An antibody Fv against the RNA-binding protein Hfq

The surface of bacterial Hfq covered by this antibody fragment ran from the charged end of a helix, across the neighbouring loop and strands, to a C-terminal tail in which a proline preceded a run of acidic residues. All structures and binding outcomes described here were computed from models of the complex, and none was measured.

Target sequence: MSKGSQNNVQDVFLNIIRRDKVPVTIFLVNGVKLQGTVIAFDNFAVMLKNHVVQMIYKHAISTVMPSRTVQLYSAPDEEEGVPST

Starting design: VH: EVQLVQSGAEVKKPGASVKVSCKASGYTSTVYNMHWVRQAPGQGLEWIGGIIGDDGTTIYRRKFQGRVTMTADTSTSTVYMELSSLRSEDTAVYYCARLRRGAFPYWGQGTLVTVSS VL: DVQVTQSPSSLSASVGDRVTITCRSSQSFLFSNYDDDFSWYLHKPGKAPQLLIYEASNRASGVPDRFSGSGSGTDFTLTISSLQPEDFATYYCMQAGDESDTFGQGTKVEIK

Backbone model:
Amino acid sequence: MSKGSQNNVQDVFLNIIRRDKVPVTIFLVNGVKLQGTVIAFDNFAVMLKNHVVQMIYKHAISTVMPSRTVQLYSAPDEEEGVPST
Amino acid sequence: EVQLVQSGAEVKKPGASVKVSCKASGYTSTVYNMHWVRQAPGQGLEWIGGIIGDDGTTIYRRKFQGRVTMTADTSTSTVYMELSSLRSEDTAVYYCARLRRGAFPYWGQGTLVTVSS
Amino acid sequence: DVQVTQSPSSLSASVGDRVTITCRSSQSFLFSNYDDDFSWYLHKPGKAPQLLIYEASNRASGVPDRFSGSGSGTDFTLTISSLQPEDFATYYCMQAGDESDTFGQGTKVEIK
Repeated sequence: MSKGSQNNVQDVFLNIIRRDKVPVTIFLVNGVKLQGTVIAFDNFAVMLKNHVVQMIYKHAISTVMPSRTVQLYSAPDEEEGVPST
Repeated sequence: EVQLVQSGAEVKKPGASVKVSCKASGYTSTVYNMHWVRQAPGQGLEWIGGIIGDDGTTIYRRKFQGRVTMTADTSTSTVYMELSSLRSEDTAVYYCARLRRGAFPYWGQGTLVTVSS
Repeated sequence: DVQVTQSPSSLSASVGDRVTITCRSSQSFLFSNYDDDFSWYLHKPGKAPQLLIYEASNRASGVPDRFSGSGSGTDFTLTISSLQPEDFATYYCMQAGDESDTFGQGTKVEIK
């Protein structure tokens, strides 16, 4: 069974930005910000890639800000950002 | 609906370059996460690369690094793939496709590029 | 580079048969809680490929129930539970990765 369809909001969010290769800014709790793409994560850490690959412990993260809107809980062949009329 | 419309077929000589366009329309008319896949005669699908960021950030299959350039024009919702130093083995149908959730739900109609002497 | 080995390369079957196609990746991307980055496509001559399955096991919109996907890690399977005449096509799996996306070599399904 796929793990990709039944997890909490954090895991769904991180997996979508990973799979869609969405550039992100990660704000650390100490005020540092890091930019790159998420290539992997587990319960404890996020792997961020830019010119290097960095492991960031989740407890050090305050915000993960994607460069574009991320739709949670939608199929890939559903149009994103489609206005309802 | 989402539509990806590609430029027409091209015939090129070895050593030349080709530039294929892909125009997005509909409510997903953005230029990021647009990728290129080709199919040579009698062969399977082969991923070439894609544009992953709104700043033009790209990823390319290593085999094409140095020969391929992917660019975007956000004002026309059009992406381009240019392949240089063409060889006969580059003869293929070239598709643009939008990556979403690790898959390609939307494809262009394909562009035949023929490289012959 | 990641290699994705798809088998069989071709098969012949009758309408109503159960058809199974497998893909094996040379490399697992199981560094995340959600690492099932496999998708399956149907490709007919003269047409663009069509997405059937995403995230290893989820059917895309409008895909009939007879298509199912399964697997995790490096081994993935597409099953057509009861082959129909319109299922004559070439099928491809794809593994999405952080630096590349890799298709299997394809499986041509011919209907007897």

Numbering is sequential along each chain, and residues without a heavy-chain or light-chain label belong to Hfq. At the start, CDR-H3 lay against D20 and the tail from S74 to E80, while CDR-L1 met the helix and the strand around F41. Each trial was made on the best design so far, called the baseline, and compared with it.

Trial 1. For heavy-chain N33Y/R101S with light-chain L30D, the model expected binding to hold. Heavy-chain Y33 exchanged a hydrogen bond to the D20 backbone for packing against R68. Heavy-chain S101 lost the arginine's contacts with S74 but kept those with D20 and P76. Light-chain position 30 made no lasting contact in either form, and the baseline was unchanged.

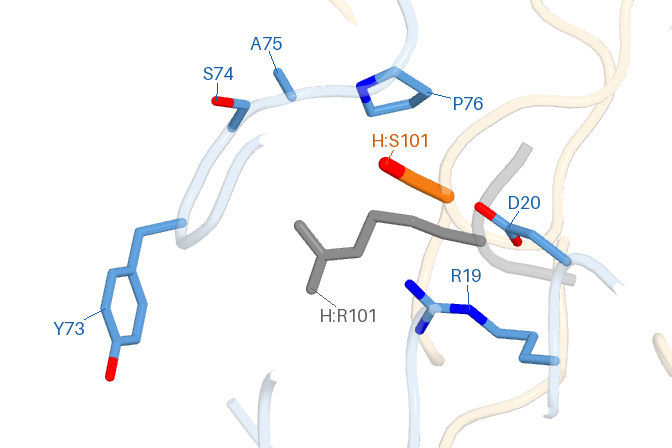
Heavy-chain R101S near D20, S74 and P76, with the old side chain gray, the new one orange and the target's residues blue. Dashes in these pictures mark polar contacts in a single prediction; a bond that most other predictions lack is treated as absent in the text.

Trial 2. For the variant with heavy-chain Y27H/I52L and light-chain D98T, the predicted affinity held steady. Heavy-chain H27 rested on E79 and V82, where the tyrosine had only grazed E80. Heavy-chain L52 kept K21 and added P23 and R68, while light-chain T98 kept I39 and added R18. Contacts lost elsewhere, with P76, F41 and D42, may have offset these gains. None of the replacements was kept.

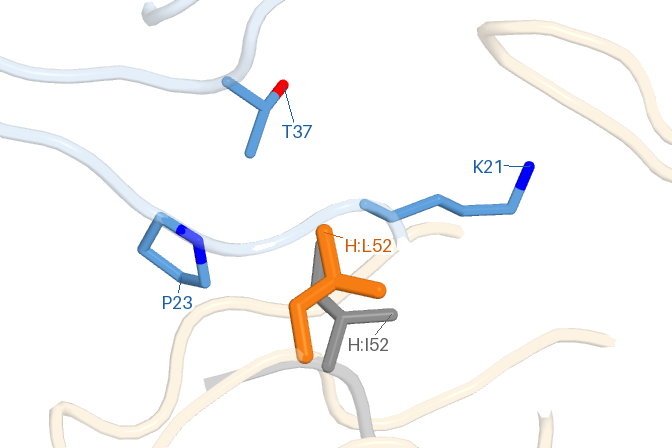
Heavy-chain I52L beside K21, P23 and T37 of Hfq.

Trial 3. Taken alone, heavy-chain N33A was predicted to bind more tightly than the baseline. The asparagine had hydrogen-bonded to the D20 backbone, whereas alanine merely brushed R68. The gains appeared nearby: heavy-chain I52 reached P23 and formed a backbone hydrogen bond to R68, and heavy-chain L99 settled against D20. A smaller side chain may have let these neighbours fit more closely. The variant became the baseline.

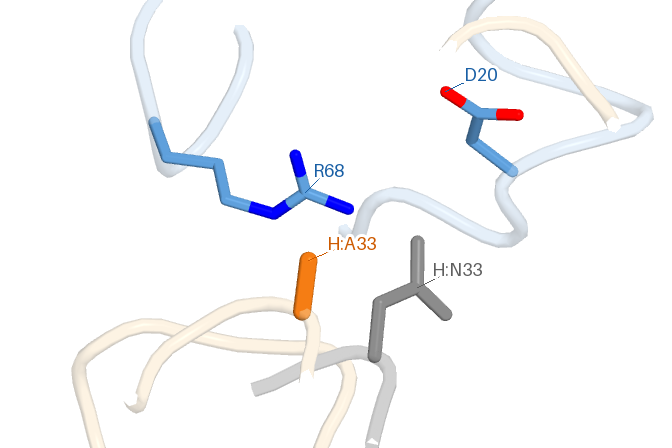
Heavy-chain N33A with the target's D20 and R68.

Trial 4. With light-chain G97A in the binder, affinity was expected to fall. The backbone hydrogen bond to K21 survived, and the contacts offered no explanation. Glycine can adopt backbone angles unfavourable to alanine, so strain within CDR-L3 was one possibility. The glycine was retained.

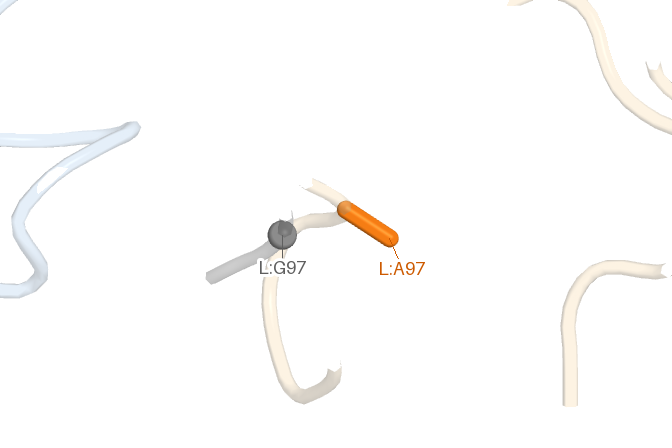
Light-chain G97A, with no target residue close enough to be drawn.

Trial 5. For light-chain Y34D, the model expected binding to stay level. The tyrosine had lain against R18 and F41 and hydrogen-bonded to the F41 backbone, while the aspartate scarcely reached K3. New contacts elsewhere, including hydrogen bonds from light-chain N33 to N43 and from heavy-chain T28 to the E80 backbone, may have compensated. The baseline kept its tyrosine.

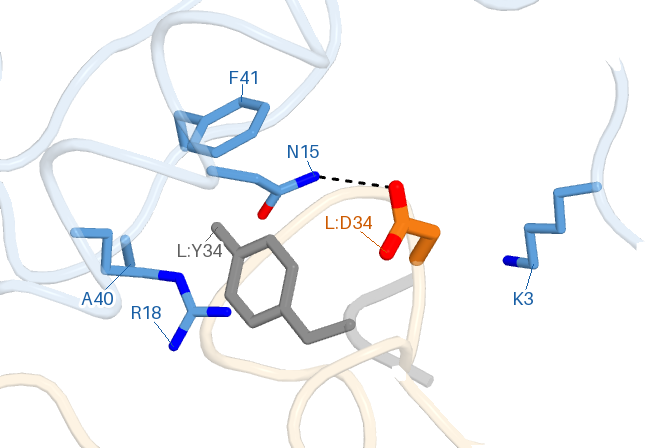
Light-chain Y34D among K3, N15, R18 and F41 of Hfq.

Trial 6. For the heavy-chain T28H variant, the computed affinity was about unchanged. Neither threonine nor histidine held a steady contact with Hfq, which suggested that this CDR-H1 side chain contributed little. The replacement was not carried forward.

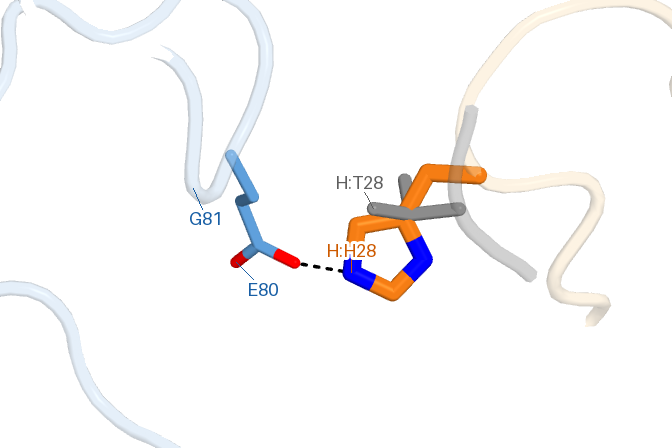
Heavy-chain T28H near the target's E80 and G81.

Trial 7. On its own, heavy-chain G102S was predicted to bind less tightly than the baseline. The glycine backbone in CDR-H3 had hydrogen-bonded to D20, but serine lost that bond and only skimmed R19. Backbone bonds to R19 from heavy-chain R101 and light-chain D36 also disappeared. The added side chain probably disturbed the close approach to the helix end, and the glycine stayed.

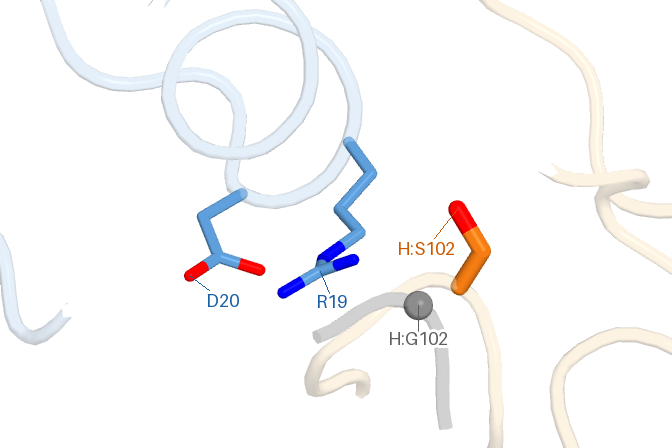
Heavy-chain G102S beside R19 and D20 of Hfq.

Trial 8. When the binder carried heavy-chain I52L/L99S/R101Y, its modelled affinity fell. Heavy-chain L52 reproduced the isoleucine's contacts. Heavy-chain Y101 gave up hydrogen bonds to R19, L72 and S74 but spread across I16, R19 and the tail from S74 to P76. Heavy-chain S99 lost the leucine's packing against D20, making it a plausible cause, although the trial did not isolate it. The set was discarded.

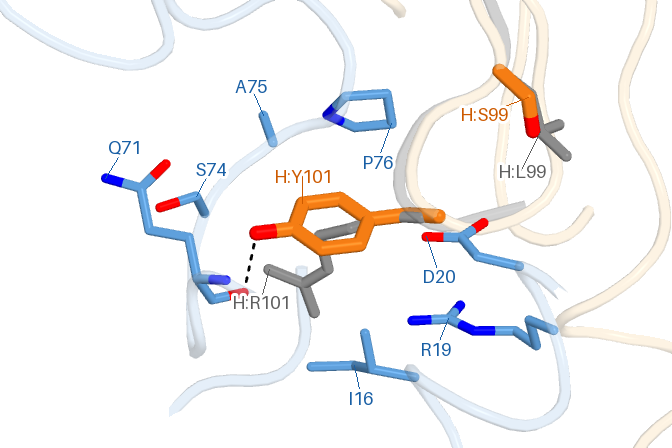
Heavy-chain L99S/R101Y with the target's I16, R19, D20, Q71 and P76.

Trial 9. For light-chain F31L/D37R/S100T, the model expected binding to weaken. Light-chain D37 had formed a salt bridge with R18, and arginine instead brought positive charge close to R18 and K21. Light-chain L31 lost the aromatic ring's contacts with A40, F41 and D42, and light-chain T100 lost a marginal contact with K21. Repulsion and lost packing could both have contributed. The baseline stood.

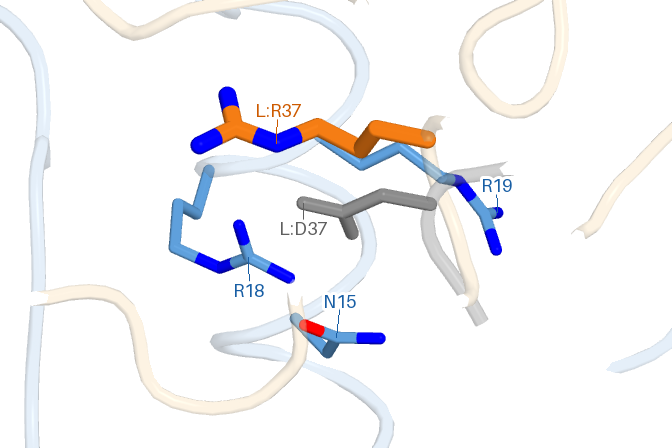
Light-chain D37R with N15, R18 and R19 of Hfq.

Trial 10. For the variant with heavy-chain G102E and light-chain Y34W/D35Y, the predicted affinity declined sharply. Previously, heavy-chain G102 had bonded to D20, light-chain Y34 had engaged R18 and F41, and light-chain D35 had grazed M1. The variant could not be placed reliably, so its contacts were unknown. Glutamate beside the acidic D20, where even serine had been unfavourable, was a reasonable but unproven suspect. Nothing was carried forward.

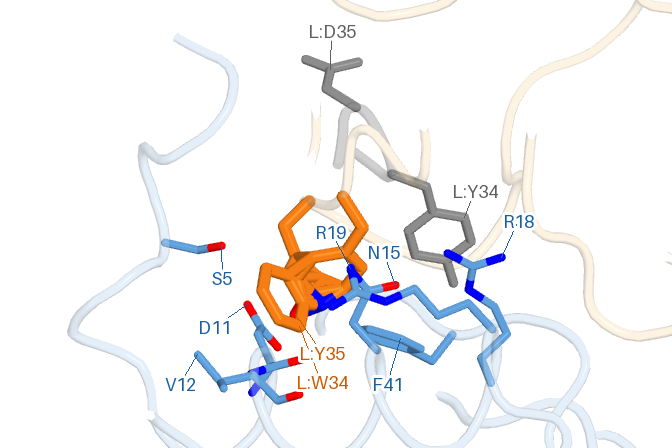
Light-chain Y34W/D35Y near the target's D11, N15, R18 and F41, with the variant laid onto the earlier design's pose.

Trial 11. Taken alone, light-chain D35N was predicted to bind about as tightly as the baseline. The aspartate had only a glancing contact with M1, and the asparagine had no stable partner. This CDR-L1 charge therefore seemed dispensable, though the baseline was left as it was.

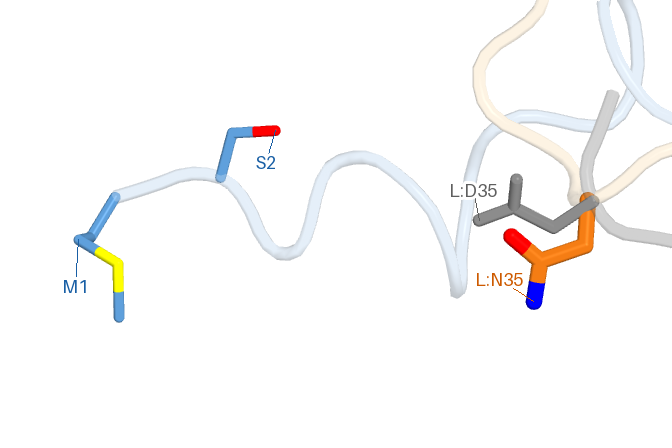
Light-chain D35N near M1 and S2 of Hfq.

Trial 12. With heavy-chain R101Y/A103V in the binder, affinity was expected to rise. Heavy-chain R101 had sat near the like charge of R19. Tyrosine preserved the backbone bonds to R19 and D20, lay against I16, Q71, S74, A75 and P76, and hydrogen-bonded to the Q71 backbone. Heavy-chain V103 reached P76, where alanine had made no steady contact. Relief of repulsion and broader packing probably helped, though their shares were not separated. Both replacements entered the baseline.

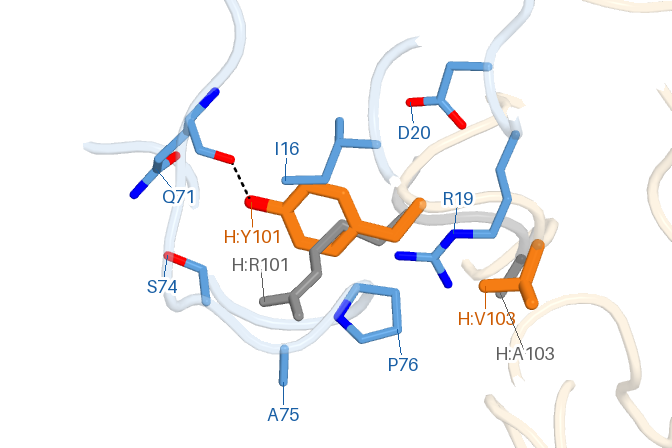
Heavy-chain R101Y/A103V with the target's I16, R19, D20, Q71 and S74 to P76.

Trial 13. For heavy-chain V103A/P105D with light-chain N33V, the model expected binding to fall steeply. Heavy-chain A103 lost P76, heavy-chain D105 lost the proline's contacts with P76 and D77, and heavy-chain R100 lost its bonds to the P76 and E78 backbone. Light-chain V33 gained packing against F41, where the asparagine had been only loosely engaged with Hfq. Removing nonpolar surface while adding negative charge near an acidic tail was the likeliest explanation. The baseline was retained.

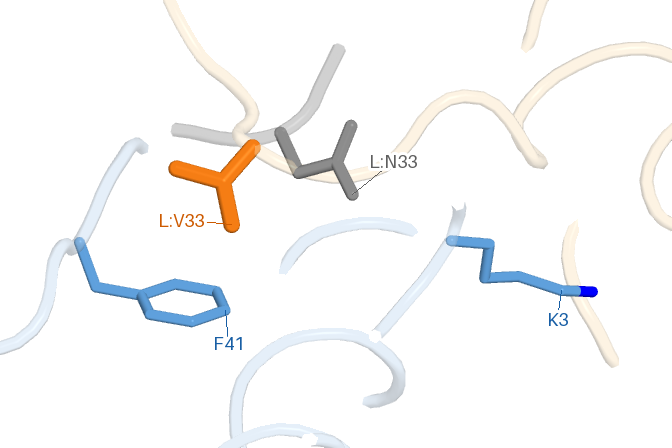
Light-chain N33V beside K3 and F41 of Hfq.

Trial 14. For the heavy-chain Y32S/T57E/L99R variant, the computed affinity improved. Heavy-chain R99 kept the leucine's packing against D20 and added a salt bridge to it and a hydrogen bond to the R19 backbone, although it lay near the positive K21. Heavy-chain E57 turned a faint contact with P23 into packing, while heavy-chain S32 lost a backbone bond to R68. The salt bridge was an attractive explanation, but no replacement was tested singly. All three joined the baseline.

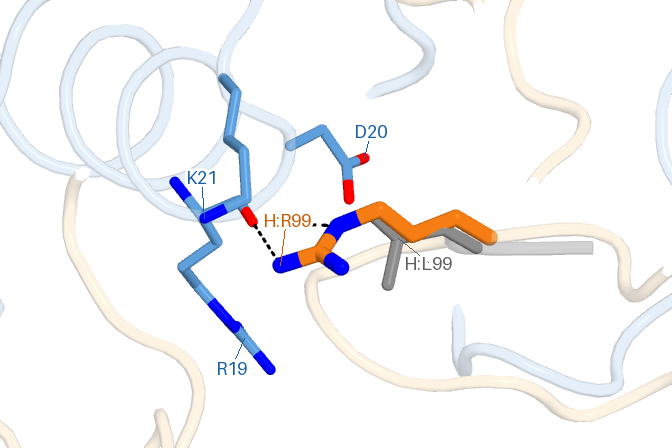
Heavy-chain L99R with the target's R19, D20 and K21.

Trial 15. By itself, light-chain Y34A was predicted to bind less tightly than the baseline. Alanine lost the tyrosine's packing against R18 and its bond to the F41 backbone, and light-chain D36 lost contacts with N15 and R19. Since aspartate had been tolerated here on an earlier baseline, loss of the ring was an incomplete explanation. A polar side chain, or the changed surroundings, may have mattered. The tyrosine remained.

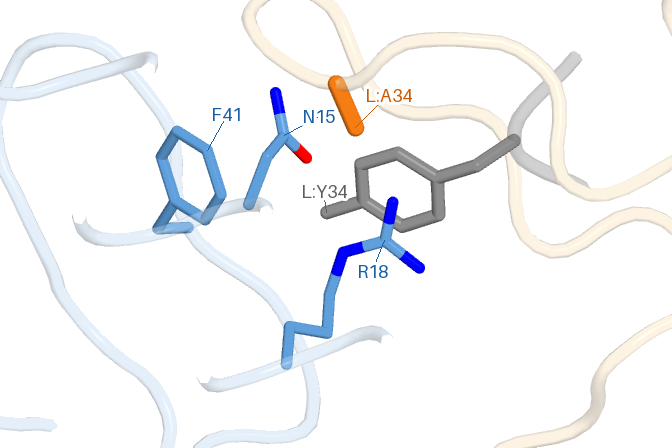
Light-chain Y34A near N15, R18 and F41 of Hfq, with the old binder laid onto the new pose.

Trial 16. When the binder carried light-chain S61E, its modelled affinity held steady. Both residues hydrogen-bonded to D77 through the CDR-L2 backbone, which may explain why even an acidic side chain was tolerated. The replacement was not adopted.

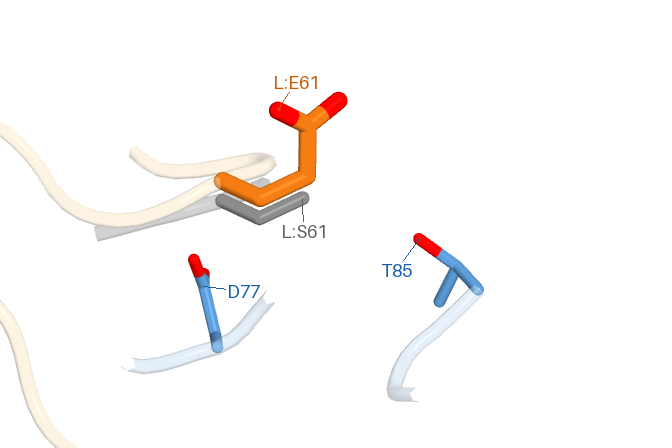
Light-chain S61E with the target's D77 and T85.

Trial 17. For heavy-chain I52L, the model expected binding to hold. Both isomers lay against K21 and P23, and the leucine variant added a backbone hydrogen bond to R68 without evident benefit. Either aliphatic shape seemed to suit this CDR-H2 site, and isoleucine stayed.

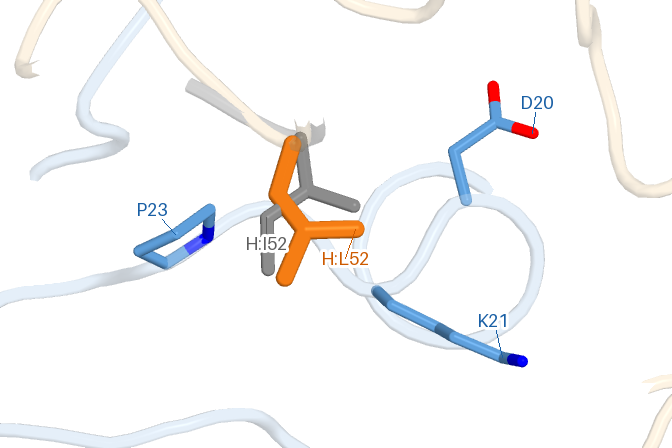
Heavy-chain I52L beside D20, K21 and P23 of Hfq.

The best design was that of trial 14, which carried heavy-chain Y32S/N33A/T57E/L99R/R101Y/A103V and the original light chain. It was predicted to bind far better than the starting design, with moderate confidence in the modelled interface.

Final design: VH: EVQLVQSGAEVKKPGASVKVSCKASGYTSTVSAMHWVRQAPGQGLEWIGGIIGDDGETIYRRKFQGRVTMTADTSTSTVYMELSSLRSEDTAVYYCARRRYGVFPYWGQGTLVTVSS VL: DVQVTQSPSSLSASVGDRVTITCRSSQSFLFSNYDDDFSWYLHKPGKAPQLLIYEASNRASGVPDRFSGSGSGTDFTLTISSLQPEDFATYYCMQAGDESDTFGQGTKVEIK

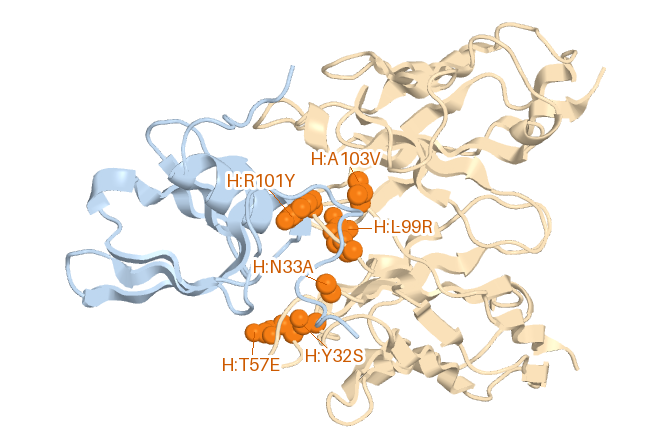
The whole final complex, with Hfq pale blue, the binder pale orange and the side chains that differ from the start as orange spheres.

The predictions favoured a binder whose CDR-H3 held the helix end and the tail together. At R19 and D20, this meant an arginine at heavy-chain 99 and a glycine at heavy-chain 102, with a small residue nearby at heavy-chain 33. Around P76, it meant the aromatic and nonpolar surfaces of heavy-chain Y101, V103 and P105, while the basic heavy-chain R98 and R100 met the acidic stretch beyond. Of the adopted replacements, only heavy-chain N33A was shown to help alone.

Elsewhere, the favoured design placed an aliphatic residue at heavy-chain 52 against K21 and P23, and the aromatic light-chain F31 and Y34 by the strands and R18. Acidic light-chain residues faced the basic patches, with D36, D37 and E55 of that chain at the target's R18 and R19, and light-chain D98, E99 and D101 at K49 and K21. The predictions argued against adding side chains at heavy-chain G102 or light-chain G97, and against alanine at light-chain 34. On the weaker evidence of combined replacements, they also disfavoured serine at heavy-chain 99, positive charge facing R18, and trading the packing around P76 for an acidic side chain.